Single-residue changes in a nanobody against a pyridoxal phosphate-dependent enzyme

The target is a pyridoxal phosphate-dependent enzyme from Staphylococcaceae, or possibly one domain of it: MNRYITRGIANNLPNILQHQLWQLVSEREQEQTKDNTLVDYFHIFQFNTHRNQLYIKHKQERPAYVKTQKANINQPININKVYIIREDDVDLSYYIMLLPNEY

The starting nanobody, numbered sequentially along its chain: QVQLQESGGGLVQAGGSLRLSCAASGTVSLINVIGWYRQAPGKERELVAGINRRGIPFYADSVKSRFTISRDNAKNTVYLQMNSLKPEDTAVYYCAATVRGDNPGPYWGQGTQVTVSS

The two are predicted to dock like this:
């Protein structure tokens, strides 16, 4: 599966967190396929800090899904939301990780 | 039908820069995704940067921060600015596009050679 990022992601999101978000997408889509659930290809990630721990809230809207887990980093980040979307084109299906202002 | 013409390739030393151009003609209003692929000898062709149907530029991880894709809609031209070039960027670079409609492509240019010397 081909995975791409925008300039905003490349410049602002630590690589460790990028890898974690990709893993979360893979796990969620595998779960959706296993359950014969309609696959929602729009992934929303929200970042919040609680007691010096960064958390990732992973959301989808159709159908509704929410799961929160610890981020794999302890350093502060200057981003509160990231999207991962899938695009399907002729002979090419791929994912883009991007900031909301790049959508 | 879309026709694509690349230019700007050449020989450059490691750490240098090149700017590739892809002039599009024909049914350019129908372009859905347009981007740059590269193929090194013995390797599969890979998409390194593109602009999707929403107009969002995107990049492969291997070229993030070093390459920038942009589009000049008035000239129907797509550019790839390649900075901090490495010998592993040596390849033939192809412009490619898909279009909306019954014959979506992909449509390919003839390619332009980029050679990065140590």
């Amino acid at each position: 599966m081909n995975r791409y990022i925008t300039r905003g992601i490349a410049n602002n999101l630590p690589n460790i967190l990028q890898h974690q978000l990709w893993q979360l997408v893979s796990e969620r889509e595998q779960e959706q396929t296993k359950d014969n659930t309609l696959v929602d290809y729009f992934h929303i990630f929200q970042f919040n800090t609680h007691r010096n721990q960064l958390y990732i809230k992973h959301k989808q809207e159709r159908p509704a899904y929410v799961k929160t887990q610890k981020a794999n980093i302890n350093q502060p980040i200057n981003i509160n939301k990231v999207y991962i979307i899938r695009e399907d084109d002729v002979d090419l299906s791929y994912y883009i990780m991007l900031l909301p202002n790049e959508y | 039908q879309v026709q694509l013409q690349e230019s700007g390739g050449g020989l450059v030393q490691a750490g240098g820069s090149l700017r590739l151009s892809c002039a599009a003609s024909g049914t350019v209003s129908l372009i859905n995704v347009i981007g740059w692929y590269r193929q090194a000898p013995g390797k599969e062709r890979e998409l390194v940067a593109g602009i999707n149907r929403r107009g969002i530029p995107f990049y492969a991880d291997s070229v993030k921060s070093r390459f920038t894709i942009s589009r000049d809609n008035a000239k129907n031209t797509v550019y790839l600015q390649m900075n901090s070039l490495k010998p592993e960027d040596t390849a033939v670079y192809y412009c490619a596009a898909t279009v909306r409609g019954d014959n979506p492509g992909p449509y390919w240019g003839q390619g332009t050679q980029v050679t990065v010397s140590s």

All structures here are computed models, and all binding outcomes are predictions from them, not measurements.

1. When Arg53Glu is applied to the starting nanobody, our first template, predicted binding strengthens greatly. In the binder's CDR2, Arg53 forms a salt bridge with target Glu87, whereas Glu53 puts a like charge beside it. That exchange would normally be unfavorable, so the contacts do not explain the gain. This candidate becomes the template.

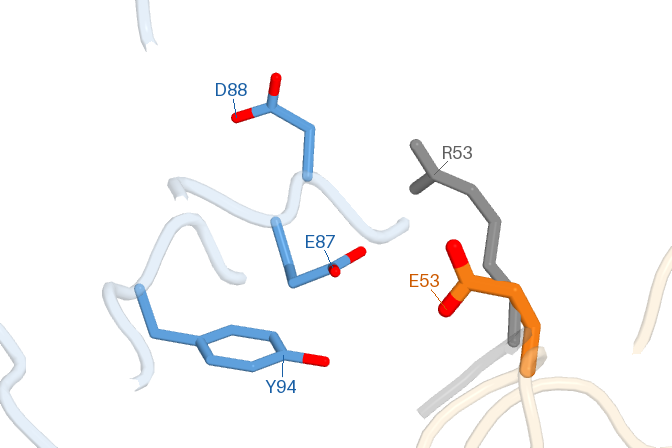
Arg53Glu, with the old side chain gray, the new one orange, and target Glu87, Asp88 and Tyr94 blue. Dashes in these pictures mark polar contacts in a single prediction; the text follows the consensus of the predictions, so the two can differ.

2. Computationally, the candidate carrying Gly105Ala binds less well than the template. The CDR3 glycine grazes target Val90, and alanine grazes Asp91 instead. Such faint contacts explain little, though the loop may need glycine's backbone freedom. Gly105 stays.

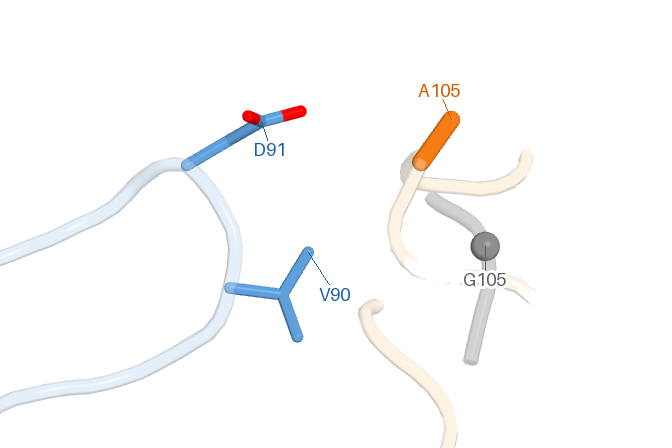
Gly105Ala beside target Val90 and Asp91.

3. Owing to Asn52Tyr, the complex is predicted to weaken sharply. In the template, Asn52 of CDR2 hydrogen-bonds to target Glu87. The candidate cannot be placed reliably on the target, so its contacts are unknown, but the ring may be too bulky for a site that holds a small amide. Asn52 stays.

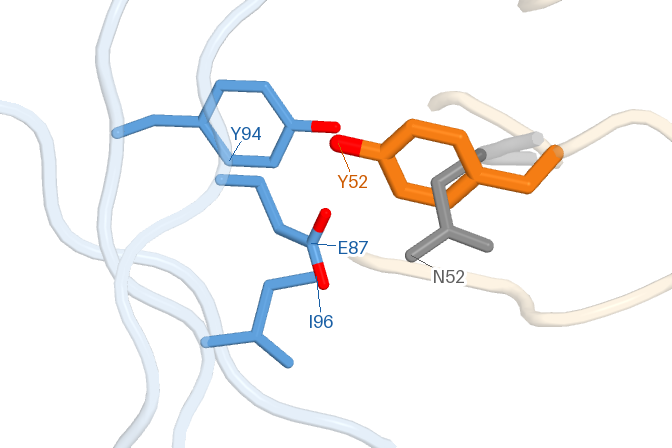
Asn52Tyr laid onto the template's pose, with target Glu87, Tyr94 and Ile96.

4. For the Pro57Met candidate, we expect stronger binding than the template's. Both residues at this CDR2 position only brush target Ile5 and Thr6, but neighboring binder Ile56 now packs against target Ile96. The benefit may therefore be indirect, with the loss of proline letting the backbone settle. The change joins Arg53Glu in the template.

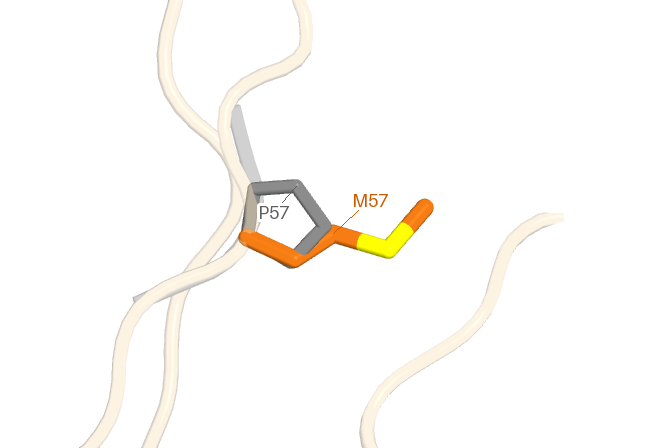
Pro57Met, with no target residue close enough to draw.

5. With Tyr59Arg, predicted affinity falls steeply. Tyr59 of CDR2 makes a backbone-to-backbone hydrogen bond with target Ile5 and rests against Thr6 and Arg7. No dependable pose emerges for the candidate, although repulsion between the new arginine and target Arg7 is a plausible cause. The change is dropped.

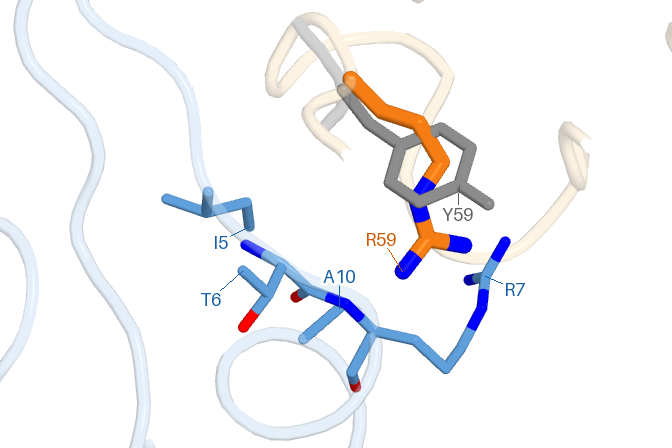
Tyr59Arg laid onto the template's pose, with target Ile5, Thr6, Arg7 and Ala10.

6. A quick look at Phe58Leu suggests that it badly hurts modeled binding. Leucine in CDR2 meets the same target residues as phenylalanine: Tyr4, Tyr94 and Ile96. Elsewhere, binder Asn32 and Thr98 lose their hydrogen bonds to target Asp89, and Thr98 also stops packing against it. The smaller side chain may fill this largely aromatic patch poorly and shift the binder. Phe58 stays.

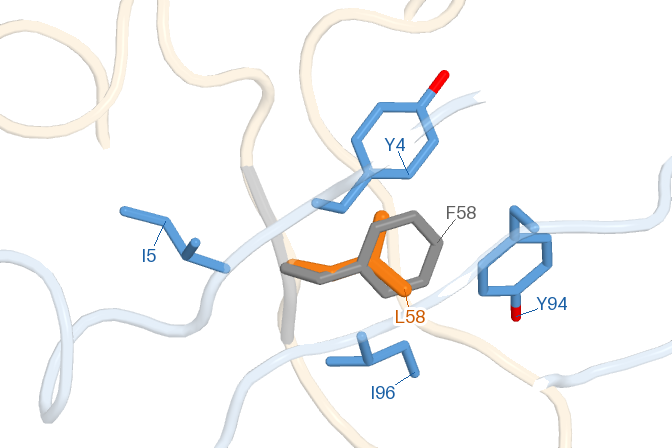
Phe58Leu among target Tyr4, Ile5, Tyr94 and Ile96.

7. When Phe58Tyr is applied, binding is expected to weaken. The ring still lies against target Tyr4, Tyr94 and Ile96, so no lost contact accounts for the result. One possibility is that the added hydroxyl sheds water without finding a good partner. The template keeps phenylalanine.

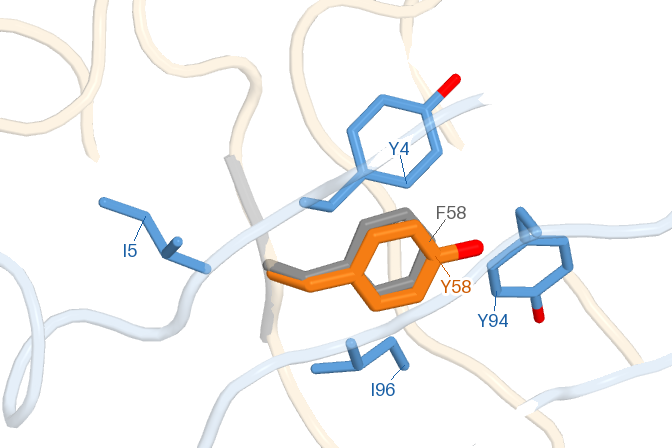
Phe58Tyr among target Tyr4, Ile5, Tyr94 and Ile96.

8. Computationally, the candidate carrying Tyr59Ser binds far less well than the template. The backbone bond to target Ile5 survives, but packing against Thr6 and Arg7 disappears. Binder Leu47 gains a backbone hydrogen bond to target Tyr4, while binder Asn32 loses its bond to target Asp89. Serine appears too small to cover the surface beneath the ring and is not kept.

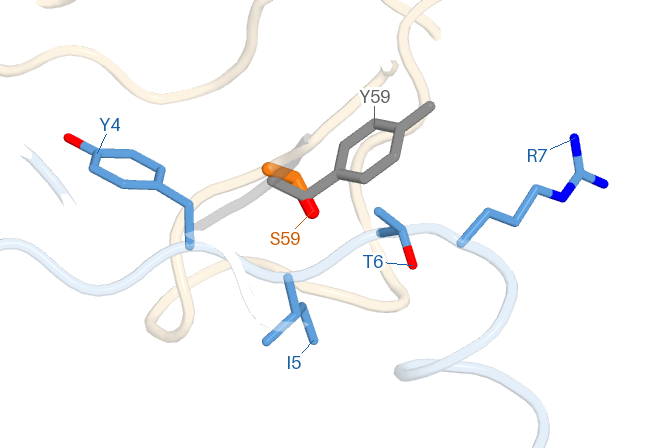
Tyr59Ser beside target Tyr4, Ile5, Thr6 and Arg7.

9. After Pro104Phe, the complex is predicted to hold about as before. Pro104 of CDR3 packs against target Val90, whereas phenylalanine finds no lasting partner. Binder Thr98 trades its contacts with target Asp89 and Val90 for packing against Asp91, and binder Val33 picks up target Leu92 and Tyr94. Gains and losses seem to cancel, and the template is unchanged.

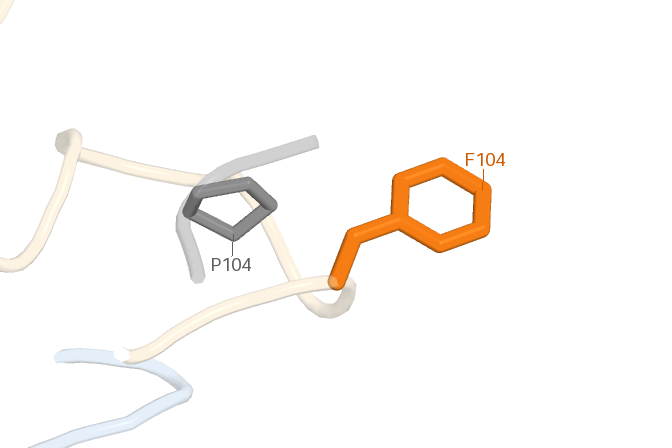
Pro104Phe, with the old binder laid onto the new pose and no target residue near enough to draw.

10. For the Tyr59Val candidate, we expect weaker binding than the template's. Valine keeps the backbone bond to target Ile5 but no longer packs against Thr6 or Arg7, and binder Leu47 again bonds to target Tyr4. The penalty is milder than serine's, perhaps because a branched, nonpolar residue better supports an extended backbone beside the target's strand. Tyr59 stays.

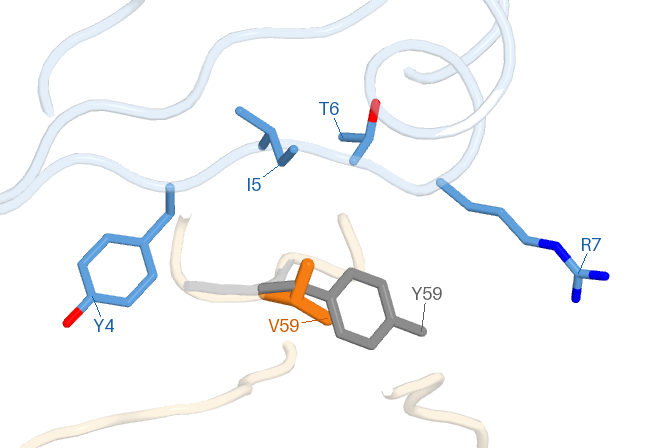
Tyr59Val beside target Tyr4, Ile5, Thr6 and Arg7.

11. With Arg54Lys, predicted affinity stays about where it is. Arg54 of CDR2 lies against target Tyr103, whereas lysine forms a salt bridge with target Glu87. One interaction apparently substitutes for the other, so a new salt bridge need not bring a net gain. The template keeps arginine.

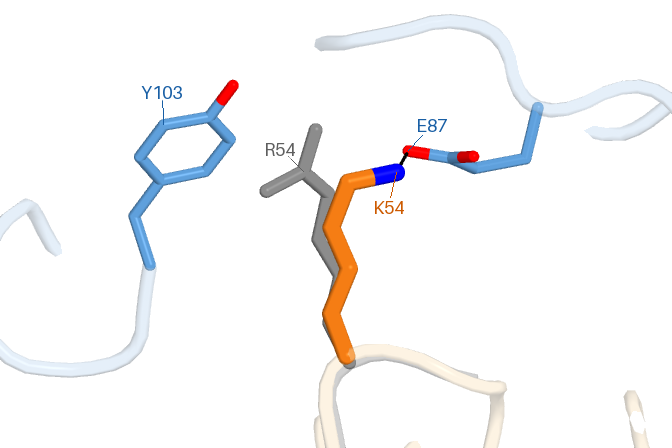
Arg54Lys with target Glu87 and Tyr103.

12. A quick look at Glu53Ser suggests that it is neutral for modeled binding. Serine removes the like charge near target Glu87 and makes no steady contact of its own. Since serine and glutamate fare alike, the first candidate's gain probably comes from removing arginine more than from adding an acid. Glu53 stays.

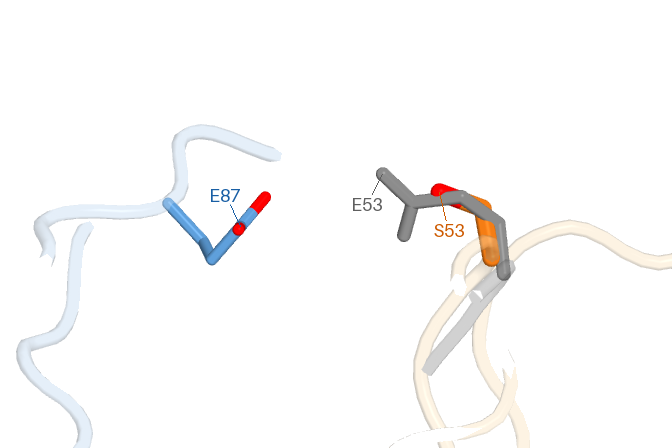
Glu53Ser near target Glu87.

13. When Val28Thr is applied, binding is predicted to persist essentially unchanged. Neither residue at this CDR1 position keeps contact with the target, which is probably why exchanging a methyl group for a hydroxyl matters little. The change is not carried forward.

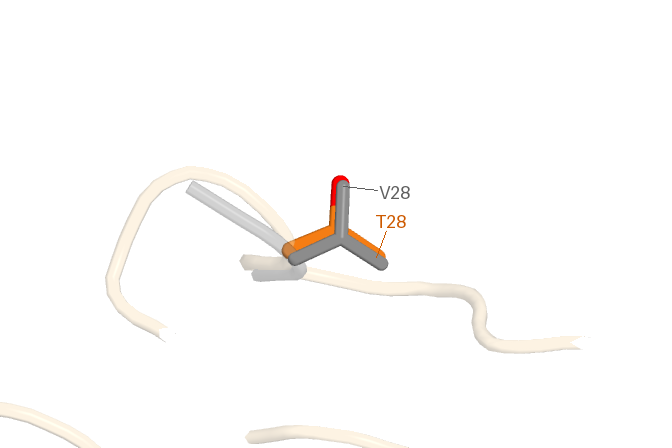
Val28Thr, with no target residue close enough to draw.

14. Computationally, the candidate carrying Tyr59Trp binds much more weakly than the template. Tryptophan preserves the contacts with target Ile5, Thr6 and Arg7, and binder Leu47 gains its backbone bond to target Tyr4. However, hydrogen bonds are lost from binder Thr68 to target Arg7 and from binder Asn32 to target Asp89. The larger ring may fit only by displacing other parts of the interface. Tyr59 stays.

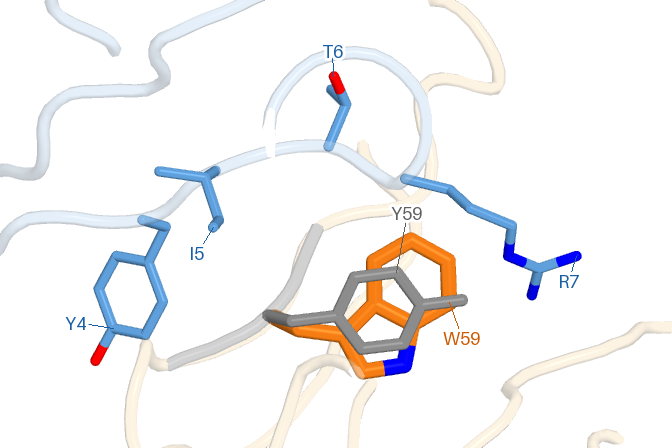
Tyr59Trp beside target Tyr4, Ile5, Thr6 and Arg7.

15. Owing to Tyr59Ile, the modeled complex weakens. Isoleucine keeps the backbone bond to target Ile5 and also packs against that residue, while binder Leu47 bonds to target Tyr4. These additions apparently do not repay the lost packing against target Thr6 and Arg7. The change is dropped.

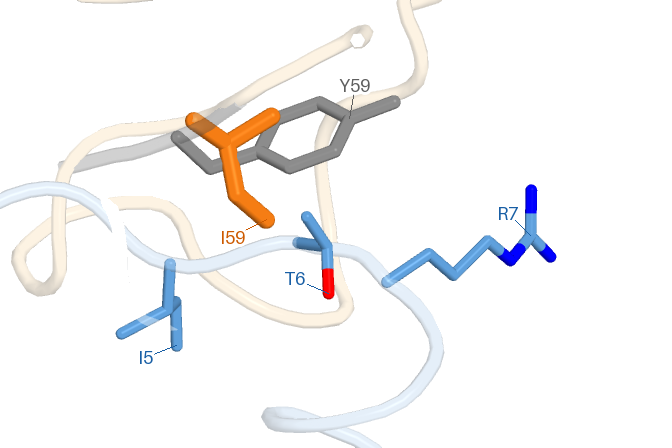
Tyr59Ile beside target Ile5, Thr6 and Arg7.

16. For the Asn52Val candidate, we expect far weaker binding than the template's. In the current template, Asn52 only skims target Glu87, Tyr94 and Ile96, whereas valine presses against Glu87. A nonpolar group may keep water from that carboxylate while offering no hydrogen bond. Together with the tyrosine result, this suggests a need for a residue both small and polar. Asn52 stays.

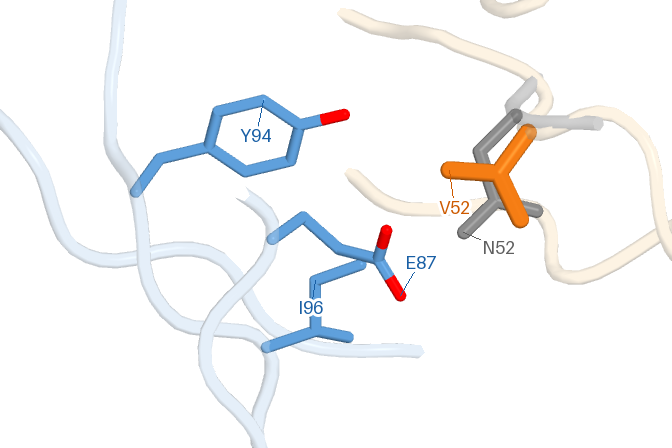
Asn52Val with target Glu87, Tyr94 and Ile96.

17. With Tyr59Phe, predicted affinity falls. Phenylalanine retains the backbone bond to target Ile5 and the packing against Arg7, but it no longer packs against Thr6, and binder Thr68 loses its hydrogen bond to target Arg7. Only the hydroxyl is removed, so that group probably helps organize this patch. Tyr59 stays.

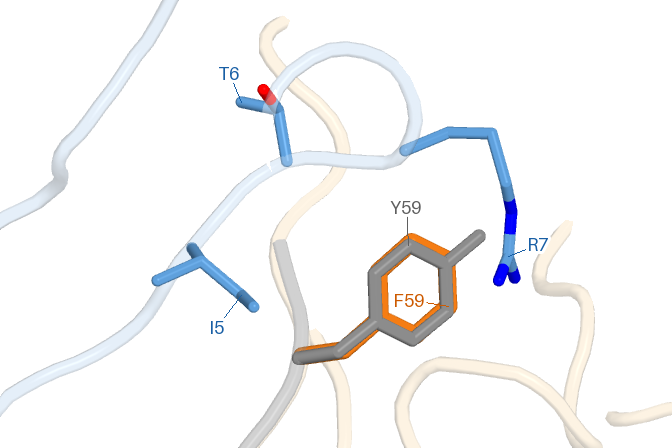
Tyr59Phe beside target Ile5, Thr6 and Arg7.

18. A quick look at Pro106Met suggests that it helps modeled binding. Pro106 of CDR3 has no stable target contact, whereas methionine packs against target Asp91 and makes a backbone hydrogen bond to it. Replacing proline frees a backbone NH, which may permit that bond. Binder Asn32 also gains packing against target Asp89, as does binder Val33 against target Leu92 and Tyr94. The change is kept.

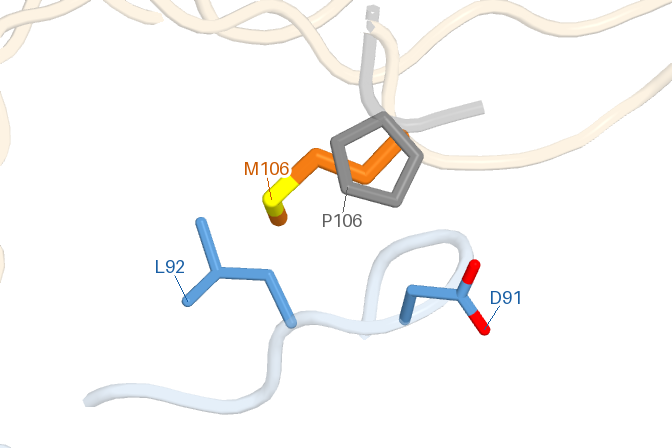
Pro106Met beside target Asp91 and Leu92.

The best design overall is Arg53Glu+Pro57Met+Pro106Met, which has a confidently modeled interface and is predicted to bind far better than the starting nanobody: QVQLQESGGGLVQAGGSLRLSCAASGTVSLINVIGWYRQAPGKERELVAGINERGIMFYADSVKSRFTISRDNAKNTVYLQMNSLKPEDTAVYYCAATVRGDNPGMYWGQGTQVTVSS

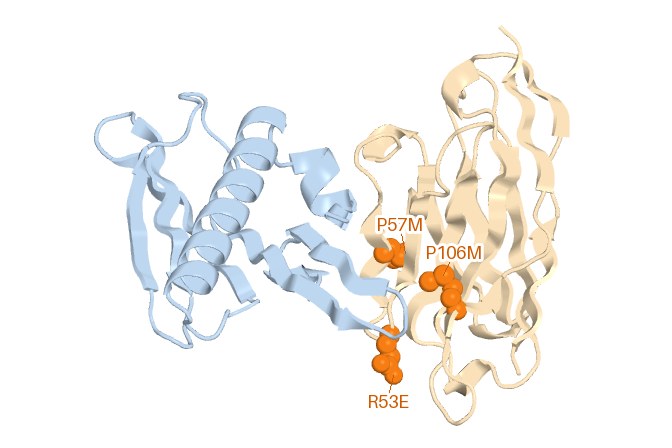
The whole final complex, with the target pale blue, the binder pale orange, and side chains that differ from the start as orange spheres.

The predictions favor a binder built around two aromatic residues in CDR2. Position 58 prefers phenylalanine to leucine or tyrosine for packing against target Tyr4, Tyr94 and Ile96. Position 59 prefers tyrosine, which bonds through its backbone to target Ile5 and covers Thr6 and Arg7, and every replacement tried there fares worse. Binder framework residues Leu47, Ala60, Lys64, Phe67 and Thr68 extend the contact with the target's N-terminal region, though no candidate tests them. At a second patch, binder Asn32, Val33, Thr98 and Met106 engage the target between Asp89 and Tyr94.

Around this core, the models favor small, polar asparagine at binder position 52, glutamate or serine at 53, and methionine over proline at 57 and 106, possibly for the sake of the backbone. Positions 28, 54 and 104 tolerate the changes tried. The predictions argue against bulky or nonpolar residues at 52, alanine in place of Gly105, and arginine at 53, despite its salt bridge to the target.